# Nanobody substitutions against an ACT domain-containing protein

The target is an ACT domain-containing protein from Pseudomonadota.

Target sequence: MSSQEFSLLRLRVVADADPGVLARVLERFQNLNVLPRRVVAELGTTGMFHIQVDIATVPENTLTLIAAKLGQVPSIMNAYWHRT

Starting nanobody, numbered sequentially along the chain: QVQLQESGGGLVQAGGSLRLSCAASGRTFSIKRMGWFRKAPGKEREFVAAISWSGGRTYYADSVKGRFAFSRDNAKNTVYLQMNSLKPEDTAVYYCVAYVQVPAGYSGVRPKEYWGQGTQVTVSS

Predicted complex (target, then binder):
């Protein structure tokens, strides 16, 4: 039996406290017609906004492209994913 | 790839003012945010202020709001921290930090922090 395991991928974004940044991140998944399994957003004490998006249904190479595009946003300091 | 040099520290009486400078050199185009932290003996390093590189939005620790102002000189790769109404509890070594974006291989981009050597600020009562 070939491995048809579900992989939960986690995208992590850290951005300046720009109110529009959460919507911009989530728009990427809306555009793919993908529903994240979990979204966590937290404003830190230094004014940095932390976003975590957990996804099961996106190929890794697609998430790599999303992370790269998000990394080009001026208010986003990092965007990277890892397996969980 | 980014070097930071602080200046402007010194000894000042309570109620006085100082202006700290931080000059950035190297690959400064990759800077996303700059900040100031301070370290007093026997205390943990404390966030003071930050400035967003692209939009100029500033953020301050509650302990310095209204007294400190963070600014950027766009013609030079230099940022300033204007410190007014100084108190003895502001005594610390002040560090400039730059947050830059670096590649993280296949998984995207990650932040990297570059720190200056620090400049001493001493506020006498």

All structures and binding effects described here are computed predictions, and none is an experimental measurement.

## Pro111 to Leu

Changing Pro111 to Leu in the binder's CDR3 greatly improves predicted binding. Proline rests against target Asn78, whereas leucine also reaches target Met77. The added hydrophobic contact probably explains the gain, which comes even though binder Arg33 loses its salt bridge to target Asp16. This variant becomes the current lead.

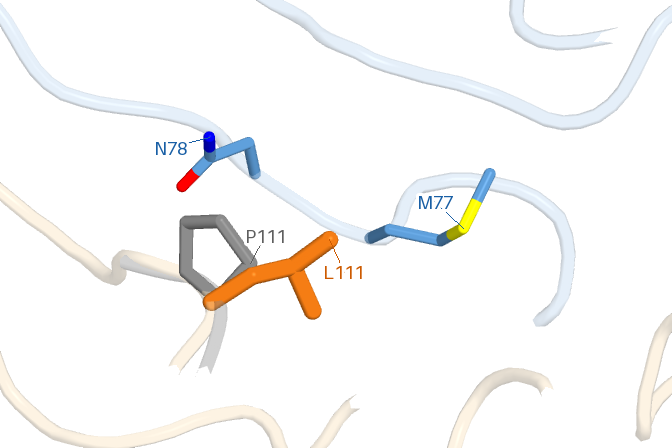
Pro111 to Leu beside target Met77 and Asn78, with the old side chain gray, the new one orange and target residues blue. Throughout, dashed lines are the polar contacts of just the one model drawn; the discussion ignores those that don't recur across predictions.

## Tyr59 to Leu and Leu111 to Pro

With Tyr59 to Leu in CDR2 and Leu111 to Pro, predicted affinity falls sharply. Leu59 keeps tyrosine's contact with target Gly47 but not with Thr46, and Pro111 trades target Met77 for Val14. The pose shifts, and binder Lys32, Gln101 and Tyr106 lose hydrogen bonds. The result fits a preference for leucine at 111, although Leu59 may contribute.

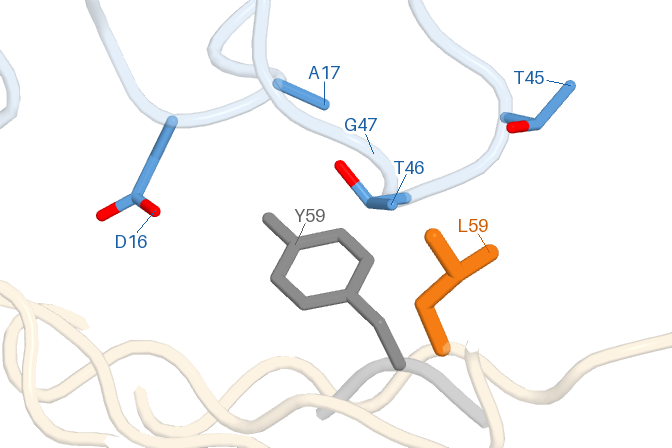
Tyr59 to Leu near target Thr46 and Gly47.

## Gln101 to Ile and Val109 to Ala

Two CDR3 substitutions, Gln101 to Ile and Val109 to Ala, make the nanobody much less likely to bind, by the model. Glutamine hydrogen-bonds to the backbone of target Gly71 and Met77, which isoleucine, now against target Asn78, cannot do. Ala109 and binder Ser107 also lose their backbone pairing with target Ala79 and Trp81, respectively, suggesting that CDR3 loosens from that strand.

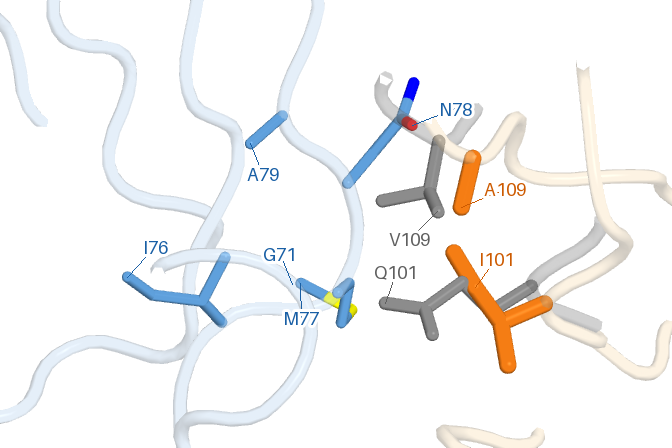
Gln101 to Ile and Val109 to Ala near target Gly71, Met77, Asn78 and Ala79.

## Gly108 to Thr

Gly108 to Thr, in CDR3, underperforms the current lead in silico by a wide margin. Glycine only grazes target Ala67, Ala79 and Tyr80. Threonine settles against Tyr80, but binder Lys32, Ser52 and Tyr106 lose hydrogen bonds. The loop may need glycine's small size or backbone freedom here.

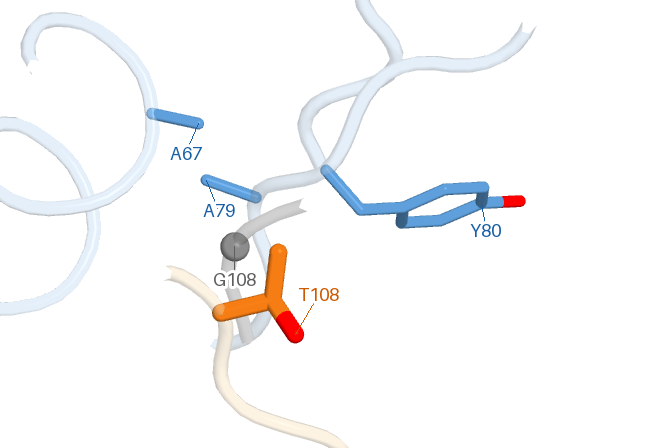
Gly108 to Thr near target Ala67, Ala79 and Tyr80.

## Lys32 to Arg and Gln101 to Tyr

Predicted binding is strongly reduced when Lys32 to Arg in CDR1 accompanies Gln101 to Tyr. Arginine preserves lysine's hydrogen bond to the backbone of target Ile76 and adds one to Gly71, but leaves Met77. Tyr101 merely brushes target Gly71, forfeiting glutamine's hydrogen bonds. Their loss is a plausible cause, though neither substitution is isolated.

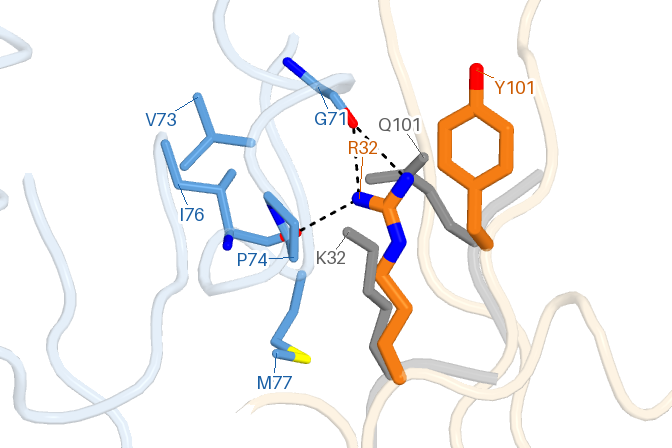
Lys32 to Arg and Gln101 to Tyr near target Gly71, Ile76 and Met77.

## Tyr106 to Val and Gly108 to Arg

Combining Tyr106 to Val with Gly108 to Arg in CDR3 lowers predicted affinity. Tyr106 lies against target Trp81 and bonds through its backbone to Thr64, while neither new residue holds a lasting contact. Between them, binder Ser107 detaches from target Trp81, so the whole segment appears to lift away.

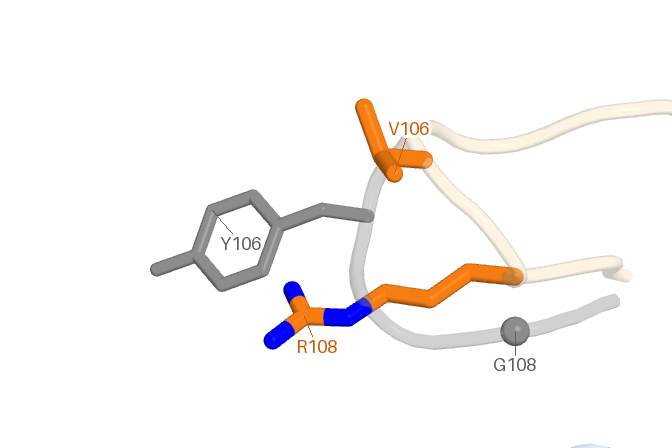
Tyr106 to Val and Gly108 to Arg, with the earlier binder overlaid on the new pose.

## Arg57 to Tyr and Tyr99 to Asp

The variant carrying Arg57 to Tyr in CDR2 and Tyr99 to Asp in CDR3 underperforms in silico. Tyr57 spreads over target Asp16, Ala17 and Asp18, where arginine only skims Ala17, but binder Ser52 loses its hydrogen bond to Asp16. Asp99 largely gives up tyrosine's contact with target Met48, and a short, charged side chain is probably a poor partner for methionine.

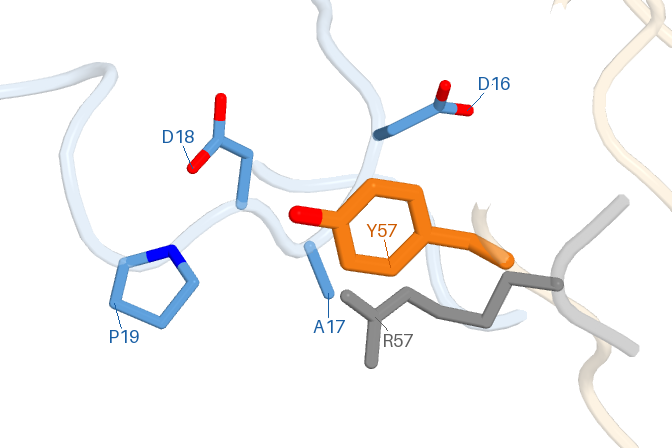
Arg57 to Tyr beside target Asp16, Ala17 and Asp18.

## Arg33 to His and Arg110 to Val

Arg33 to His in CDR1, paired with Arg110 to Val in CDR3, causes a large drop in predicted affinity. Histidine still contacts target Met48 and Met77 but lacks arginine's hydrogen bond to the Thr46 backbone, perhaps because it is shorter. Valine, like arginine, touches target Tyr80. A new salt bridge from binder Arg57 to target Asp18 does not compensate.

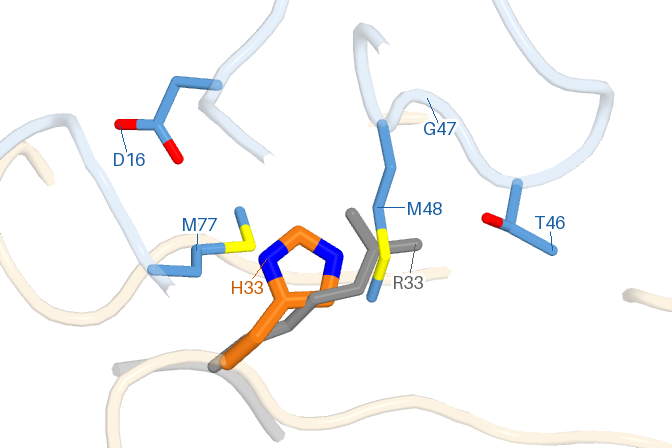
Arg33 to His near target Thr46, Met48 and Met77.

## Val109 to Gly

Val109 to Gly leaves the nanobody less likely to bind, by the model. Valine's side-chain contact and backbone pairing with target Ala79 give way to a backbone hydrogen bond to Asn78, and binder Arg110 leaves target Tyr80. Glycine's flexibility may weaken the strand pairing.

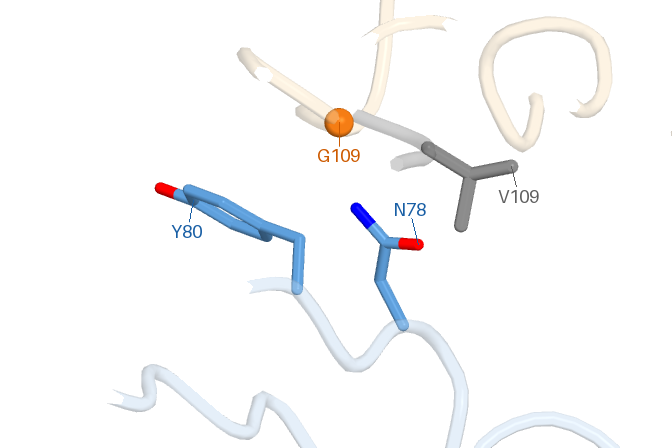
Val109 to Gly near target Asn78 and Tyr80, with the earlier binder overlaid on the new pose.

## Val109 to Ala

On its own, Val109 to Ala reduces predicted binding. The backbone pairing with target Ala79 survives, but the side-chain contact disappears, suggesting that the backbone bond alone is not enough. The decline is smaller than with Ile101 also present, which points to a separate cost of replacing Gln101.

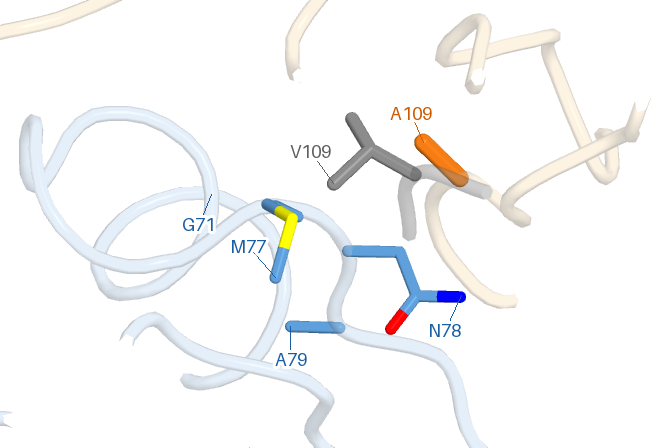
Val109 to Ala near target Asn78 and Ala79.

## Tyr99 to Asp and Gly108 to Met

Together, Tyr99 to Asp and Gly108 to Met make binding far less likely, by the model. No reliable pose emerges, so the fate of Tyr99's contact with target Met48 cannot be traced. Asp99 appears earlier with a milder decline, which casts suspicion on the bulk at 108 without proving it responsible.

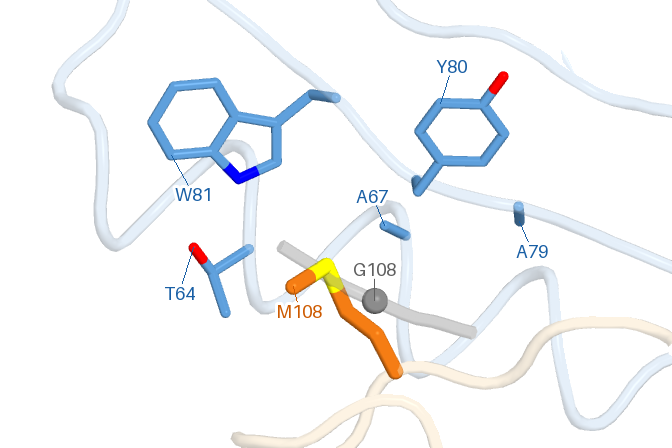
Gly108 to Met near target Ala67, Ala79 and Tyr80.

## Ser54 to Gln and Val109 to Met

Predicted affinity falls with Ser54 to Gln in CDR2 and Val109 to Met. Gln54 touches target Pro74, as serine does. Met109 retains the backbone pairing with target Ala79 but not valine's side-chain contact, so extra hydrophobic length seems to offer little here.

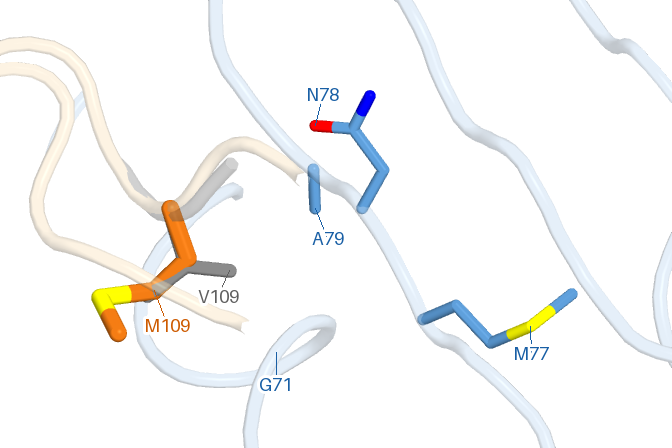
Val109 to Met near target Gly71, Asn78 and Ala79.

## Lys32 to Phe

Lys32 to Phe performs far below the current lead in silico. The ring maintains contact with target Met77 but cannot replace lysine's hydrogen bond to the Ile76 backbone, which is the likely cost. Binder Arg33 regains its salt bridge to target Asp16 without rescuing the variant.

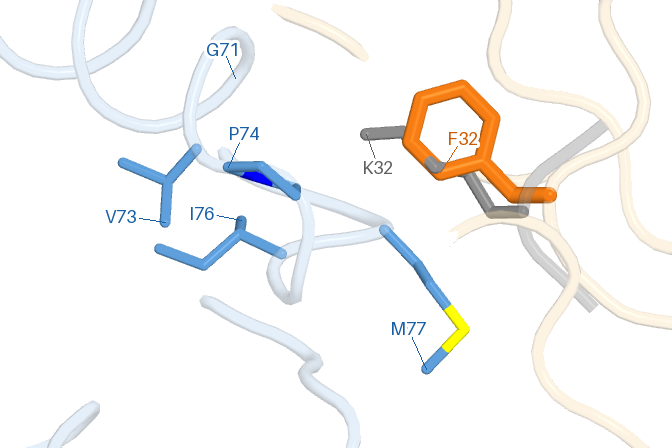
Lys32 to Phe near target Ile76 and Met77.

## Arg110 to Phe

With Arg110 to Phe, predicted affinity rises. Both side chains lie against target Tyr80, but an aromatic ring may fit that surface better than flexible, charged arginine. Binder Tyr106 also gains a backbone hydrogen bond to target Trp81, while Ser107 loses some contact there. The current lead now carries Leu111 and Phe110.

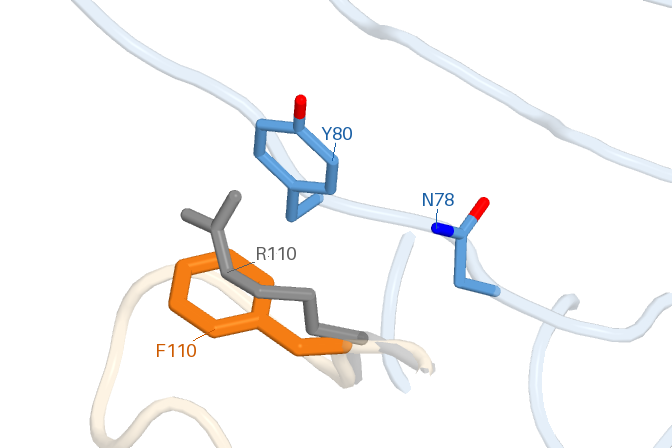
Arg110 to Phe beside target Asn78 and Tyr80.

## Tyr59 to Ile and Leu111 to Phe

Predicted binding is essentially unchanged by Tyr59 to Ile with Leu111 to Phe. Ile59 stays against target Gly47 but drops tyrosine's hydrogen bond to the Ala17 backbone. Phe111 covers target Met77 and Asn78, as leucine does, and extends to Val14. The effects may cancel or may both be small, and neither substitution is retained.

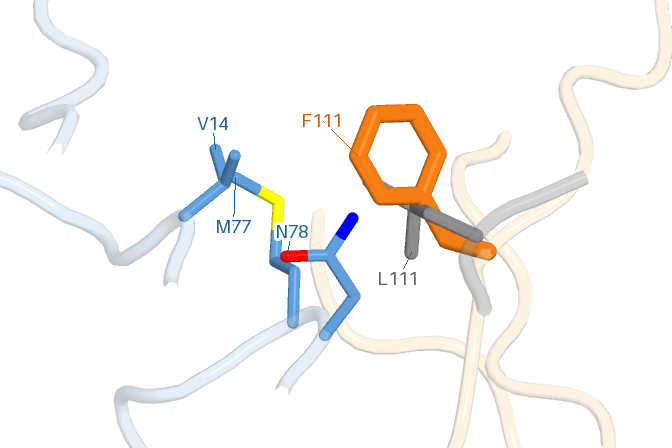
Leu111 to Phe near target Val14, Met77 and Asn78.

## Tyr106 to Leu and Val109 to Gln

The pairing of Tyr106 to Leu and Val109 to Gln outperforms the current lead in silico. Leu106 gives up tyrosine's side-chain contacts with target Glu60 and Trp81, but stays against Thr64 and keeps its backbone bonds to Thr64 and Trp81. Gln109 preserves the strand pairing, adds a backbone bond to target Asn78, and uses its amide to hydrogen-bond to the backbone of target Ala67 and Ala79. Bridging helix and strand in this way could explain the gain, but this variant cannot apportion credit. Both substitutions join the current lead.

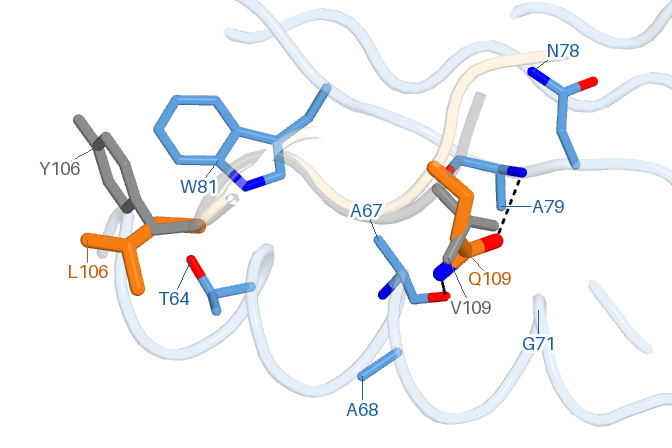
Tyr106 to Leu and Val109 to Gln near target Thr64, Ala67, Ala79 and Trp81.

## Gln109 to Met

Gln109 to Met sharply reduces predicted binding. Only the backbone pairing with target Ala79 remains at this position, and binder Leu106 loses its side-chain contact with target Thr64. Because methionine is similar in size, the result suggests that glutamine's polar amide is what matters.

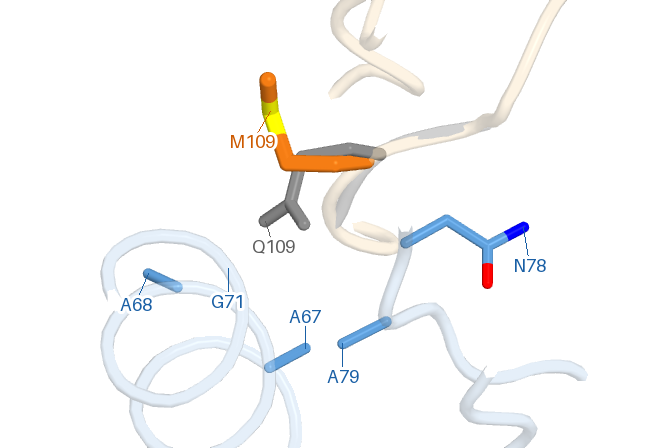
Gln109 to Met near target Ala67, Asn78 and Ala79.

## Arg33 to Tyr and Tyr59 to Asn

Introducing Arg33 to Tyr and Tyr59 to Asn makes the nanobody much less likely to bind, by the model, and leaves its placement uncertain. In the current lead, Arg33 hydrogen-bonds to target Thr46 and lies along Met48 and Met77, while Tyr59 engages target Ala17 and Gly47. Disturbing both may unseat this side of the interface, but no dependable contacts are available to confirm it.

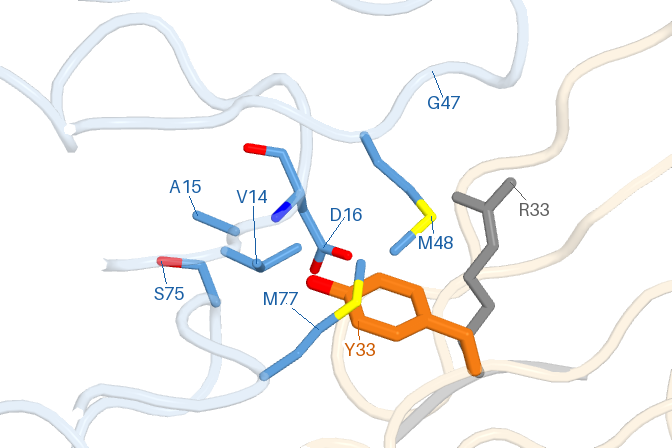
Arg33 to Tyr near target Asp16, Met48 and Met77, with the variant overlaid on the earlier design's pose.

## Gln109 to Gly

Predicted affinity falls steeply with Gln109 to Gly. The hydrogen bonds to target Ala67 and Ala79 vanish, leaving the backbone bond to Asn78, and binder Lys32, Arg33 and Arg57 also lose hydrogen bonds. Gln109 thus appears to steady the interface beyond its own site.

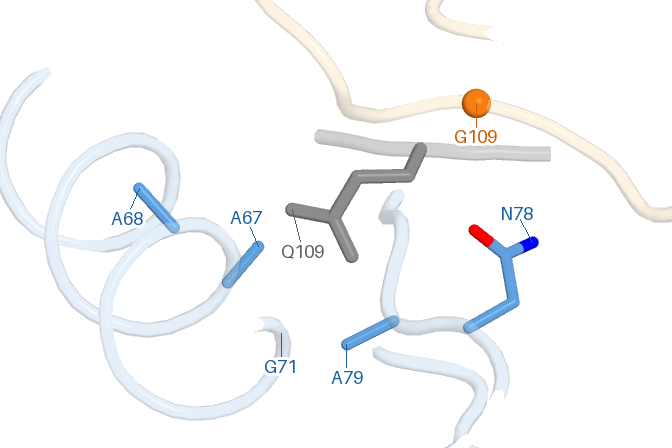
Gln109 to Gly near target Ala67, Asn78 and Ala79.

## Final design

The best design combines Tyr106 to Leu, Val109 to Gln, Arg110 to Phe and Pro111 to Leu, all in CDR3. It far outperforms the starting nanobody in silico, and its interface is predicted with confidence.

Final sequence: QVQLQESGGGLVQAGGSLRLSCAASGRTFSIKRMGWFRKAPGKEREFVAAISWSGGRTYYADSVKGRFAFSRDNAKNTVYLQMNSLKPEDTAVYYCVAYVQVPAGLSGQFLKEYWGQGTQVTVSS

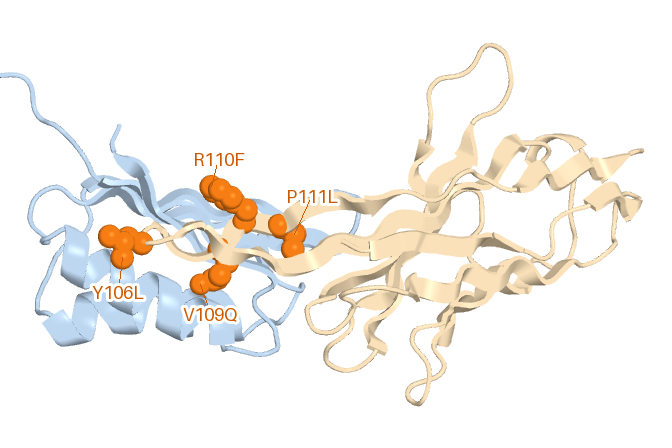
The final complex, with the target pale blue, the binder pale orange and side chains that differ from the start as orange spheres.

## What the predictions favor

The predictions favor a CDR3 that runs along the target strand from Met77 to Trp81, with binder Ser107 and Gln109 pairing to its backbone. Glutamine is preferred at 109, where it also reaches the target helix at Ala67. Binder position 110 favors an aromatic ring against target Tyr80, and 111 a sizeable hydrophobic side chain against target Met77 and Asn78. Leucine is accommodated at 106, although its own contribution is not isolated.

Exposed target backbone at Thr46, Gly71, Ile76 and Met77 appears to call for long hydrogen-bond donors, supplied by binder Lys32, Arg33 and Gln101. The evidence is most direct for Lys32, since the others change only in pairs.

The predictions argue against replacing those donors with rings or nonpolar groups, adding a side chain at binder Gly108, or putting glycine, alanine or methionine at 109. Aspartate at 99 is also suspect. Salt bridges to target Asp16 or Asp18 recur in underperforming variants and do not appear worth trading for these hydrogen bonds.